The surface this antibody fragment covered was a stretch of β-sheet and its adjoining loops, on a bacterial DUF2007 domain-containing protein. Hydrophobic side chains lay exposed there among arginines and glutamates.

The target sequence was: MSDQEAAVAELERVGFRVVRRTSALVFLVHPEYPGLLVRVGTVFVVAERDGVEQARQRLETLDVETLLGRAKEQRTEPME

The starting Fv was: VH: QVQLQQSAAELARPGASVKMSCKASGYSSANYFMHWVKQRPGQGLEWIGYIDLFEGITEYNQNFKDKTTLTADKSSSTAYMQLNSLTSEDSAVYYCARENILNRLDYWGQGTLVTVSA VL: DIVLTQSPASLAVSLGQRATISCRASESVIYNGNNFLNWFQQTPGQPPKLLIYGASNLESGVPARFSGSGSGTDFSLNIHPMEEDDTAMYFCQQLKNSHTTFGGGTKLEIK

A model of the two together, with the target as the first chain:
């Protein structure tokens, strides 16, 4: 199982649903977090709300609770 | 407030290359794709491909894979399309269009006219 | 690639009447329970304008006289009542997978 497949599976396990998939990217939403979009790439998992990146983690170190917490708390800060 | 501003019309000779730009303003997001679409006079819309501005991932219509190169500059929120080995068949308006991930091409540039003549 | 076939190629409709444009896909455009089929309007010299997304959802700012219906492979765009401003080309578009395609277009005119 690739790191991408593992990240997607973990996100699905906690209630995310895949809404778009390309050759290299998977996009997920969660019904309990309206406006939150999670992108699983080849290196990073990125959470975005209303077009603004909220959180970013490497695939191999994905921690969904931290990803969700930072995404909810980082309303206006630019990504580093 | 989102705007897509495309570069000026191009007049080119057969065999040349042109590179056009599409600058996004009012918004920058890792979760959108920039699509490119060709329209010849009086004709329908032909999808060329897209680029993901965050990781630079591209997808091409096979009919355009050898004709076009899609690139981007994240720092300026600008997508580029280069057309190579121009022929009269490349004379068209070329649009950029933003995809909101949920399959909505919601904002379009004004188009760049390319005219190829001897 | 999914081929989209629009019909008719040209349509003339009297003011106040109903215009109906069809789009048929060569395979289902459903992904994860949703239809990935959009409708666009294009007037001469202008870029396309999104009217309907997800087969039946009206884009913000589009008049309610536009509606979309259908699922899977067979879709329709309806305009009722027809107004002068509706004279344009209309395209369906699918974005089910990584590759999008467009229908061939329908020219709509006032009769």

H: and L: mark the binder's heavy and light chains, each numbered sequentially, and residues without a prefix belong to the target. All structures and effects on binding were computed, and none was tested at the bench.

At the outset, H:Phe33 and H:Ile101 covered the patch around Phe27, while H:Glu99 and H:Asp52 formed salt bridges with Arg20 and Arg39, respectively. Each step modified the best design so far, the incumbent, and was judged against it.

## Step 1: H:Glu55Tyr

With H:Glu55Tyr, in CDR-H2, predicted affinity was far lower. The glutamate had rested against Arg39, so losing a negative charge beside that arginine may have been costly. The variant could not be placed reliably on the target, leaving the tyrosine's contacts unknown.

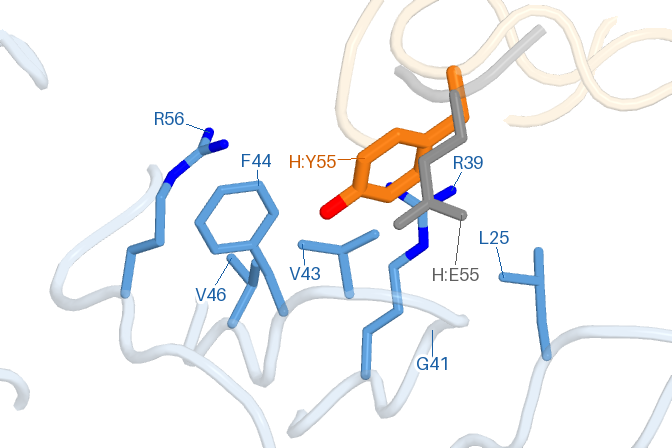
H:Glu55Tyr is overlaid on the earlier pose near Arg39, Val43 and Phe44, with the old side chain gray, the new one orange and target residues blue. Here and below, any dashes link polar atoms that lie close in one sampled model; the description keeps to bonds found in a majority of the models.

## Step 2: H:Ser28Asp

The CDR-H1 replacement H:Ser28Asp also gave much lower predicted affinity. The serine had only grazed Gly51, and no trustworthy pose emerged with aspartate. Repulsion from nearby Glu53 was conceivable, but the contacts did not explain the loss.

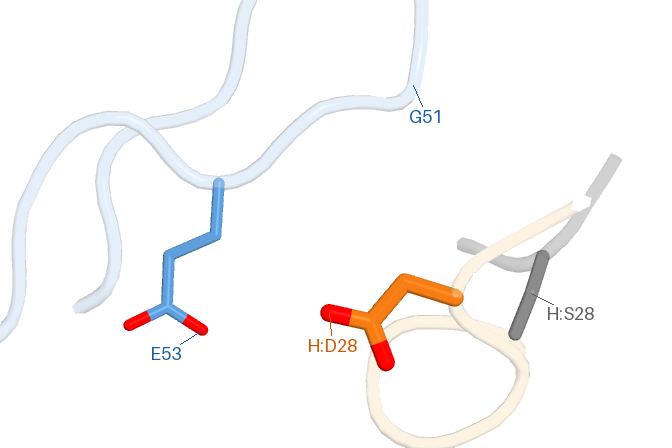
H:Ser28Asp is shown with Gly51 and Glu53.

## Step 3: L:Leu95Tyr

In CDR-L3, L:Leu95Tyr lowered predicted affinity. The leucine had sat just within reach of Arg20. A bulky ring may have crowded that spot, although the variant's binding geometry was too uncertain to tell.

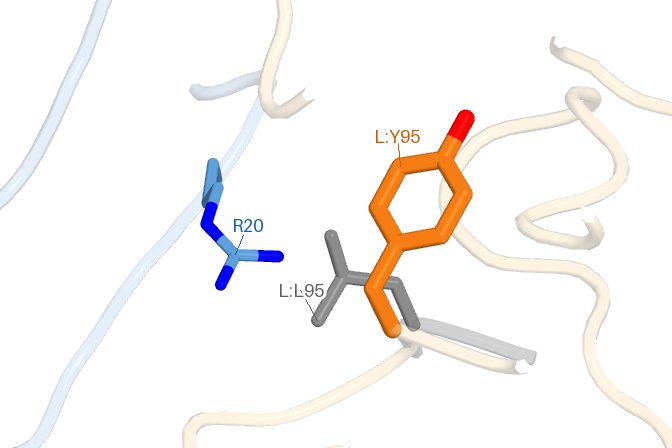
L:Leu95Tyr appears beside Arg20.

## Step 4: L:Leu95Glu

At the same position, L:Leu95Glu sent predicted affinity far lower. An acid near Arg20 might have offered a salt bridge, yet no dependable pose resulted. Together, the two replacements suggested that leucine's size and nonpolar character suited this site. The starting design remained the incumbent.

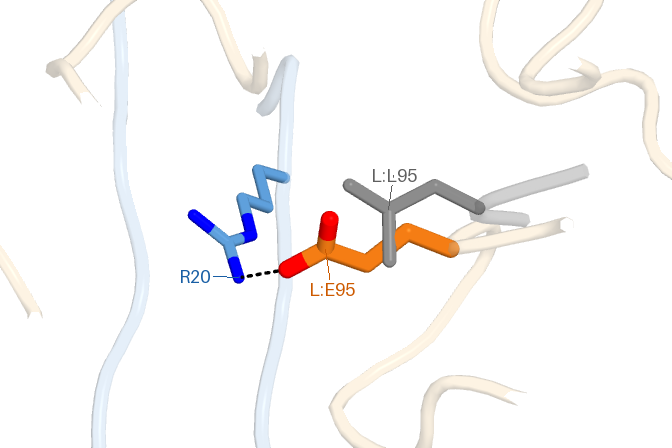
L:Leu95Glu is drawn with Arg20.

## Step 5: L:Tyr31Phe

L:Tyr31Phe removed a hydroxyl from CDR-L1, and predicted affinity was far higher. Tyrosine had lain against Val18 and Val19, whereas phenylalanine reached Arg20 and Arg21 as well. A hydroxyl is costly to bury without a hydrogen-bond partner, so its removal plausibly let the ring settle along the strand. This design became the incumbent.

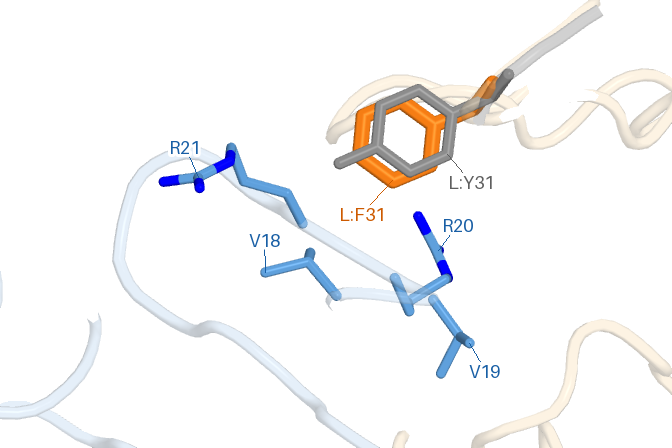
L:Tyr31Phe is shown along the strand from Val18 to Arg21.

## Step 6: L:Phe31Ile

Next, L:Phe31Ile left predicted affinity much lower. Isoleucine held none of the ring's contacts steadily, and L:Ser98 lost a hydrogen bond to the Ser23 backbone. Hydrophobicity alone was apparently insufficient, perhaps because a branched side chain could not cover the strand as a flat ring did.

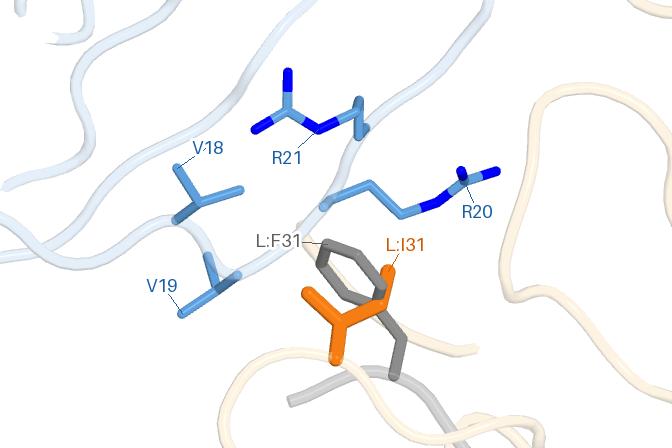
L:Phe31Ile appears with Val18, Val19, Arg20 and Arg21.

## Step 7: H:Glu99Tyr

In CDR-H3, H:Glu99Tyr lowered predicted affinity sharply. The salt bridge to Arg20 gave way to a hydrogen bond, probably a poor substitute for a complementary charge. The light chain was affected too: L:Phe31 lost touch with Arg21, and the bond from L:Ser98 to Ser23 disappeared.

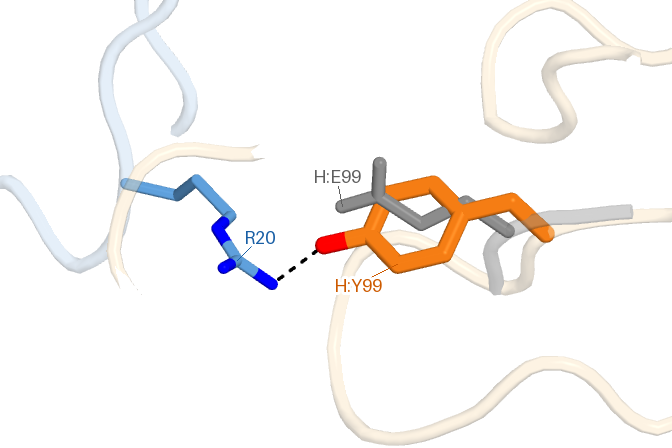
H:Glu99Tyr is shown with Arg20.

## Step 8: L:Ser98Leu

After L:Ser98Leu, in CDR-L3, predicted affinity was far lower. Both side chains leaned on Thr22, but only serine made the hydrogen bond to the Ser23 backbone. That target loop seemed to prefer a small polar partner over extra hydrophobic bulk.

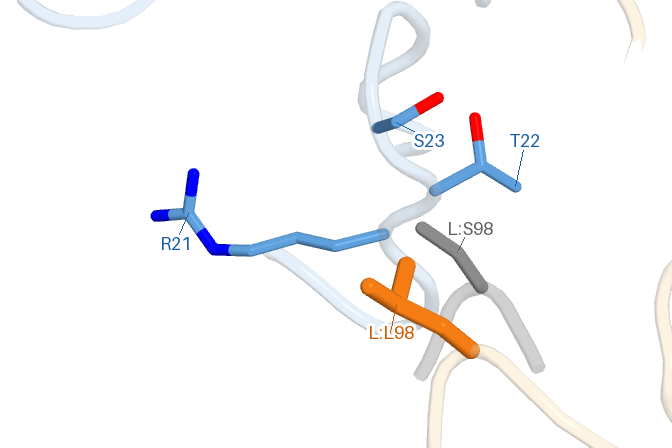
L:Ser98Leu is drawn near Arg21, Thr22 and Ser23.

## Step 9: L:Phe31Ser

The replacement L:Phe31Ser produced much lower predicted affinity. Serine made no lasting contact with the strand that phenylalanine had covered, and new packing of L:Asn32 against Val18 did not compensate. Of the four residues seen here, the ring without a hydroxyl appeared to fit best, and it stayed.

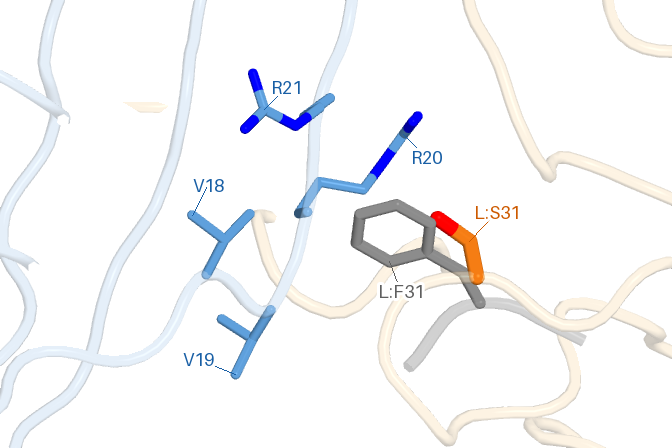
L:Phe31Ser appears beside Val18 through Arg21.

## Step 10: H:Ala30Leu and H:Ile101Met

Made together, H:Ala30Leu and H:Ile101Met gave higher predicted affinity. In CDR-H1, neither the incumbent's alanine nor the new leucine touched the target consistently. In CDR-H3, methionine lay against Phe27 and Leu37, just as isoleucine had. Its flexibility may have improved the fit, but the contacts did not reveal a cause, and neither replacement could be credited alone. Both were carried forward.

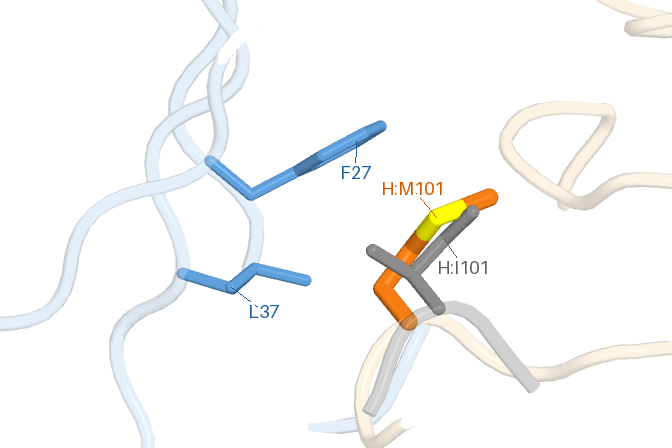
H:Ile101Met is shown with Phe27 and Leu37.

## Step 11: L:Phe36Leu

With L:Phe36Leu, in CDR-L1, predicted affinity was higher again. Phenylalanine had brushed Val19 and Arg20, and leucine brushed only Val19, so direct contacts did not account for the gain. The smaller side chain may have given its neighbors room to settle. This replacement joined the incumbent.

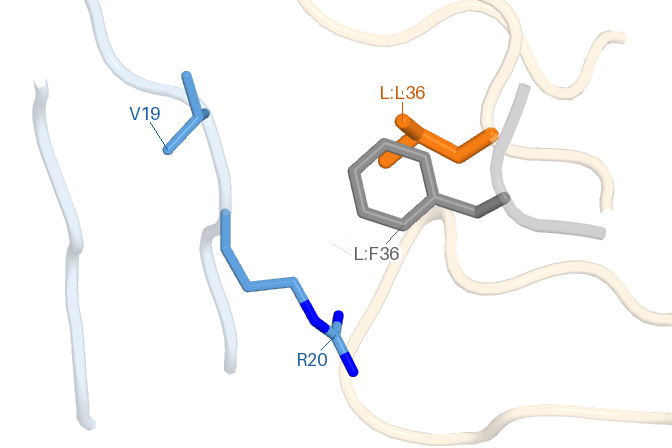
L:Phe36Leu is drawn near Val19 and Arg20.

## Step 12: H:Asn31Ser and H:Phe54Leu

Pairing H:Asn31Ser in CDR-H1 with H:Phe54Leu in CDR-H2 lowered predicted affinity. Asparagine had hydrogen-bonded to Arg39 and pressed against it and Glu48, while serine only skimmed that area. Leucine kept phenylalanine's contact with Arg39 but exchanged Val46 for Phe44.

Elsewhere, H:Glu55 gained hydrogen bonds to the backbones of Val43 and Phe44, but H:Ser29, H:Ile57 and L:Ser98 each lost packing. The shorter side chains may have shifted the interface, though their separate effects were unknown.

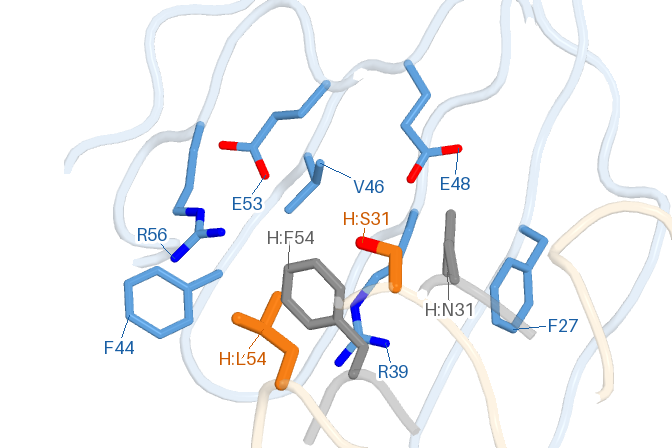
H:Asn31Ser and H:Phe54Leu appear with Arg39, Phe44, Val46 and Glu48.

## Step 13: H:Asn103Asp

H:Asn103Asp, in CDR-H3, resulted in far lower predicted affinity. In the incumbent, asparagine had hydrogen-bonded to the Val19 backbone, whereas aspartate found no stable partner. The two are alike in shape, but aspartate cannot donate a hydrogen bond and is costlier to bury, which likely mattered. H:Glu55 also lost its packing against Thr42, while H:Tyr50 gained a hydrogen bond to Thr22.

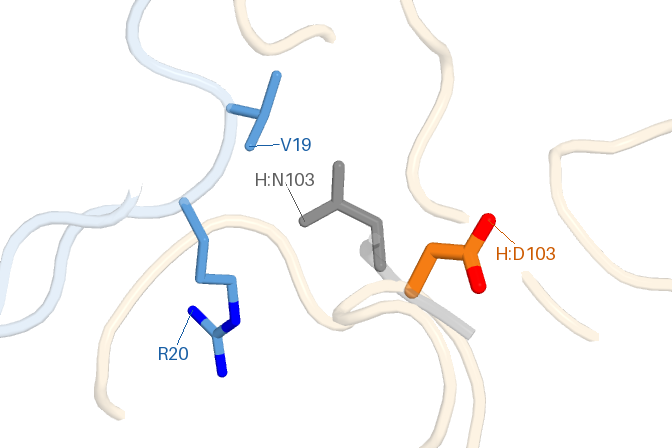
H:Asn103Asp is shown near Val19 and Arg20.

## Step 14: H:Leu102Tyr and L:Asn32Ser

When H:Leu102Tyr was combined with L:Asn32Ser, predicted affinity came out lower. In CDR-H3, tyrosine rested on Val29, where leucine had made only glancing contact with Val19 and Val29. In CDR-L1, serine preserved the hydrogen bond to the Val18 backbone. H:Tyr50 also engaged Thr22, so the contacts offered no clear reason for the decline, and neither replacement could be singled out.

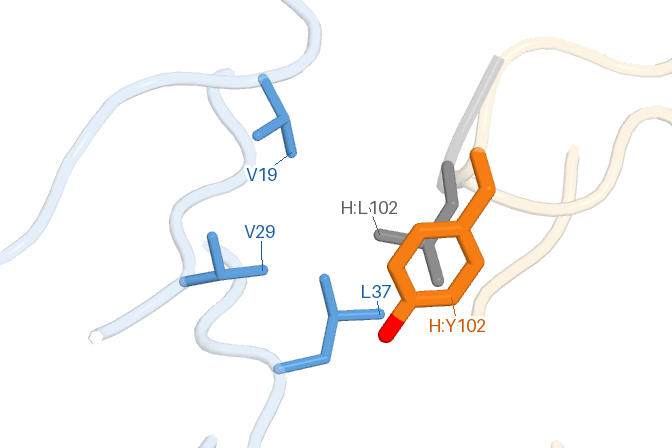
H:Leu102Tyr is drawn with Val19, Val29 and Leu37.

## Step 15: L:Thr100Val

In CDR-L3, L:Thr100Val left predicted affinity essentially unchanged. Neither of these similarly shaped residues was in sustained contact with the target. H:Tyr50 picked up Thr22 and L:Leu95 settled against Arg20, without evident benefit. The incumbent kept its threonine.

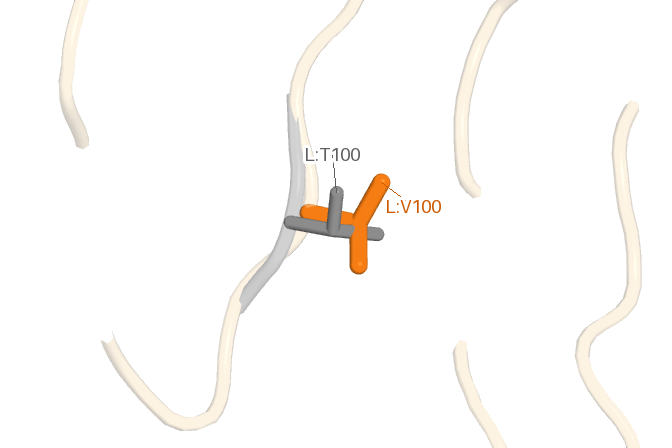
L:Thr100Val is shown with no target residue close enough to draw.

## Step 16: H:Phe33Leu

The CDR-H1 replacement H:Phe33Leu led to lower predicted affinity. Phenylalanine had spanned Thr22, Leu25 and Phe27, and leucine reached only the latter two. H:Tyr50 took up contact with Thr22 and H:Asn31 with Val46, but H:Asn31 lost its hydrogen bond to Arg39, and H:Ser29 came away from Gly51. The broader ring may have helped hold the whole loop in place.

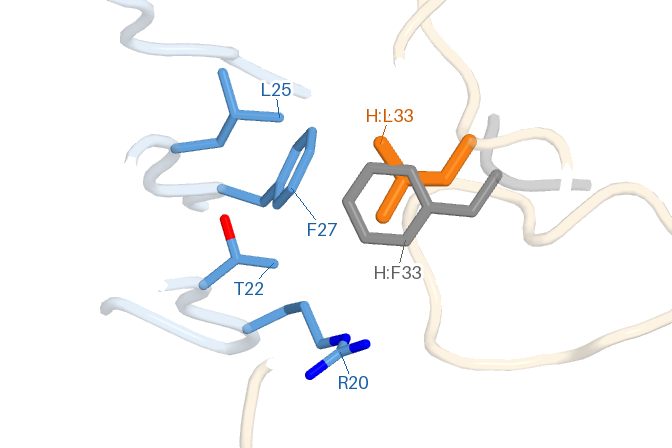
H:Phe33Leu appears among Arg20, Thr22, Leu25 and Phe27.

## What the target wanted

The best design was the incumbent from step 11, carrying H:Ala30Leu, H:Ile101Met, L:Tyr31Phe and L:Phe36Leu. Its interface was modeled with confidence, and its predicted affinity was far higher than at the start.

Its sequence was: VH: QVQLQQSAAELARPGASVKMSCKASGYSSLNYFMHWVKQRPGQGLEWIGYIDLFEGITEYNQNFKDKTTLTADKSSSTAYMQLNSLTSEDSAVYYCARENMLNRLDYWGQGTLVTVSA VL: DIVLTQSPASLAVSLGQRATISCRASESVIFNGNNLLNWFQQTPGQPPKLLIYGASNLESGVPARFSGSGSGTDFSLNIHPMEEDDTAMYFCQQLKNSHTTFGGGTKLEIK

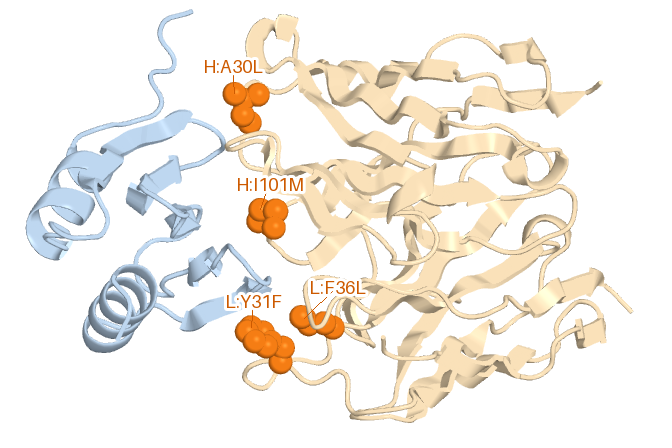
The final complex is shown with the target pale blue, the binder pale orange and the changed side chains as orange spheres.

The predictions favored acidic partners for two arginines: H:Glu99 for Arg20, and H:Glu55, alongside the unvaried H:Asp52, for Arg39. They also favored flat, nonpolar rings, with L:Phe31 along Val18 to Arg21 and H:Phe33 across Thr22, Leu25 and Phe27. Small, neutral, polar side chains suited the exposed backbone, with H:Asn103 at Val19 and L:Ser98 at Ser23.

At the margins, L:Leu36 and L:Leu95 were preferred to the alternatives tried. H:Met101 on Phe27, and H:Asn31 and H:Phe54 around Arg39, belonged to the favored interface too, although their evidence came only from paired replacements.

The predictions argued against trading the arginine-facing glutamates for tyrosine, shrinking either of the two rings, or giving up those backbone hydrogen bonds. They also argued against adding an acid merely because an arginine was near: every newly introduced acid left predicted affinity far lower.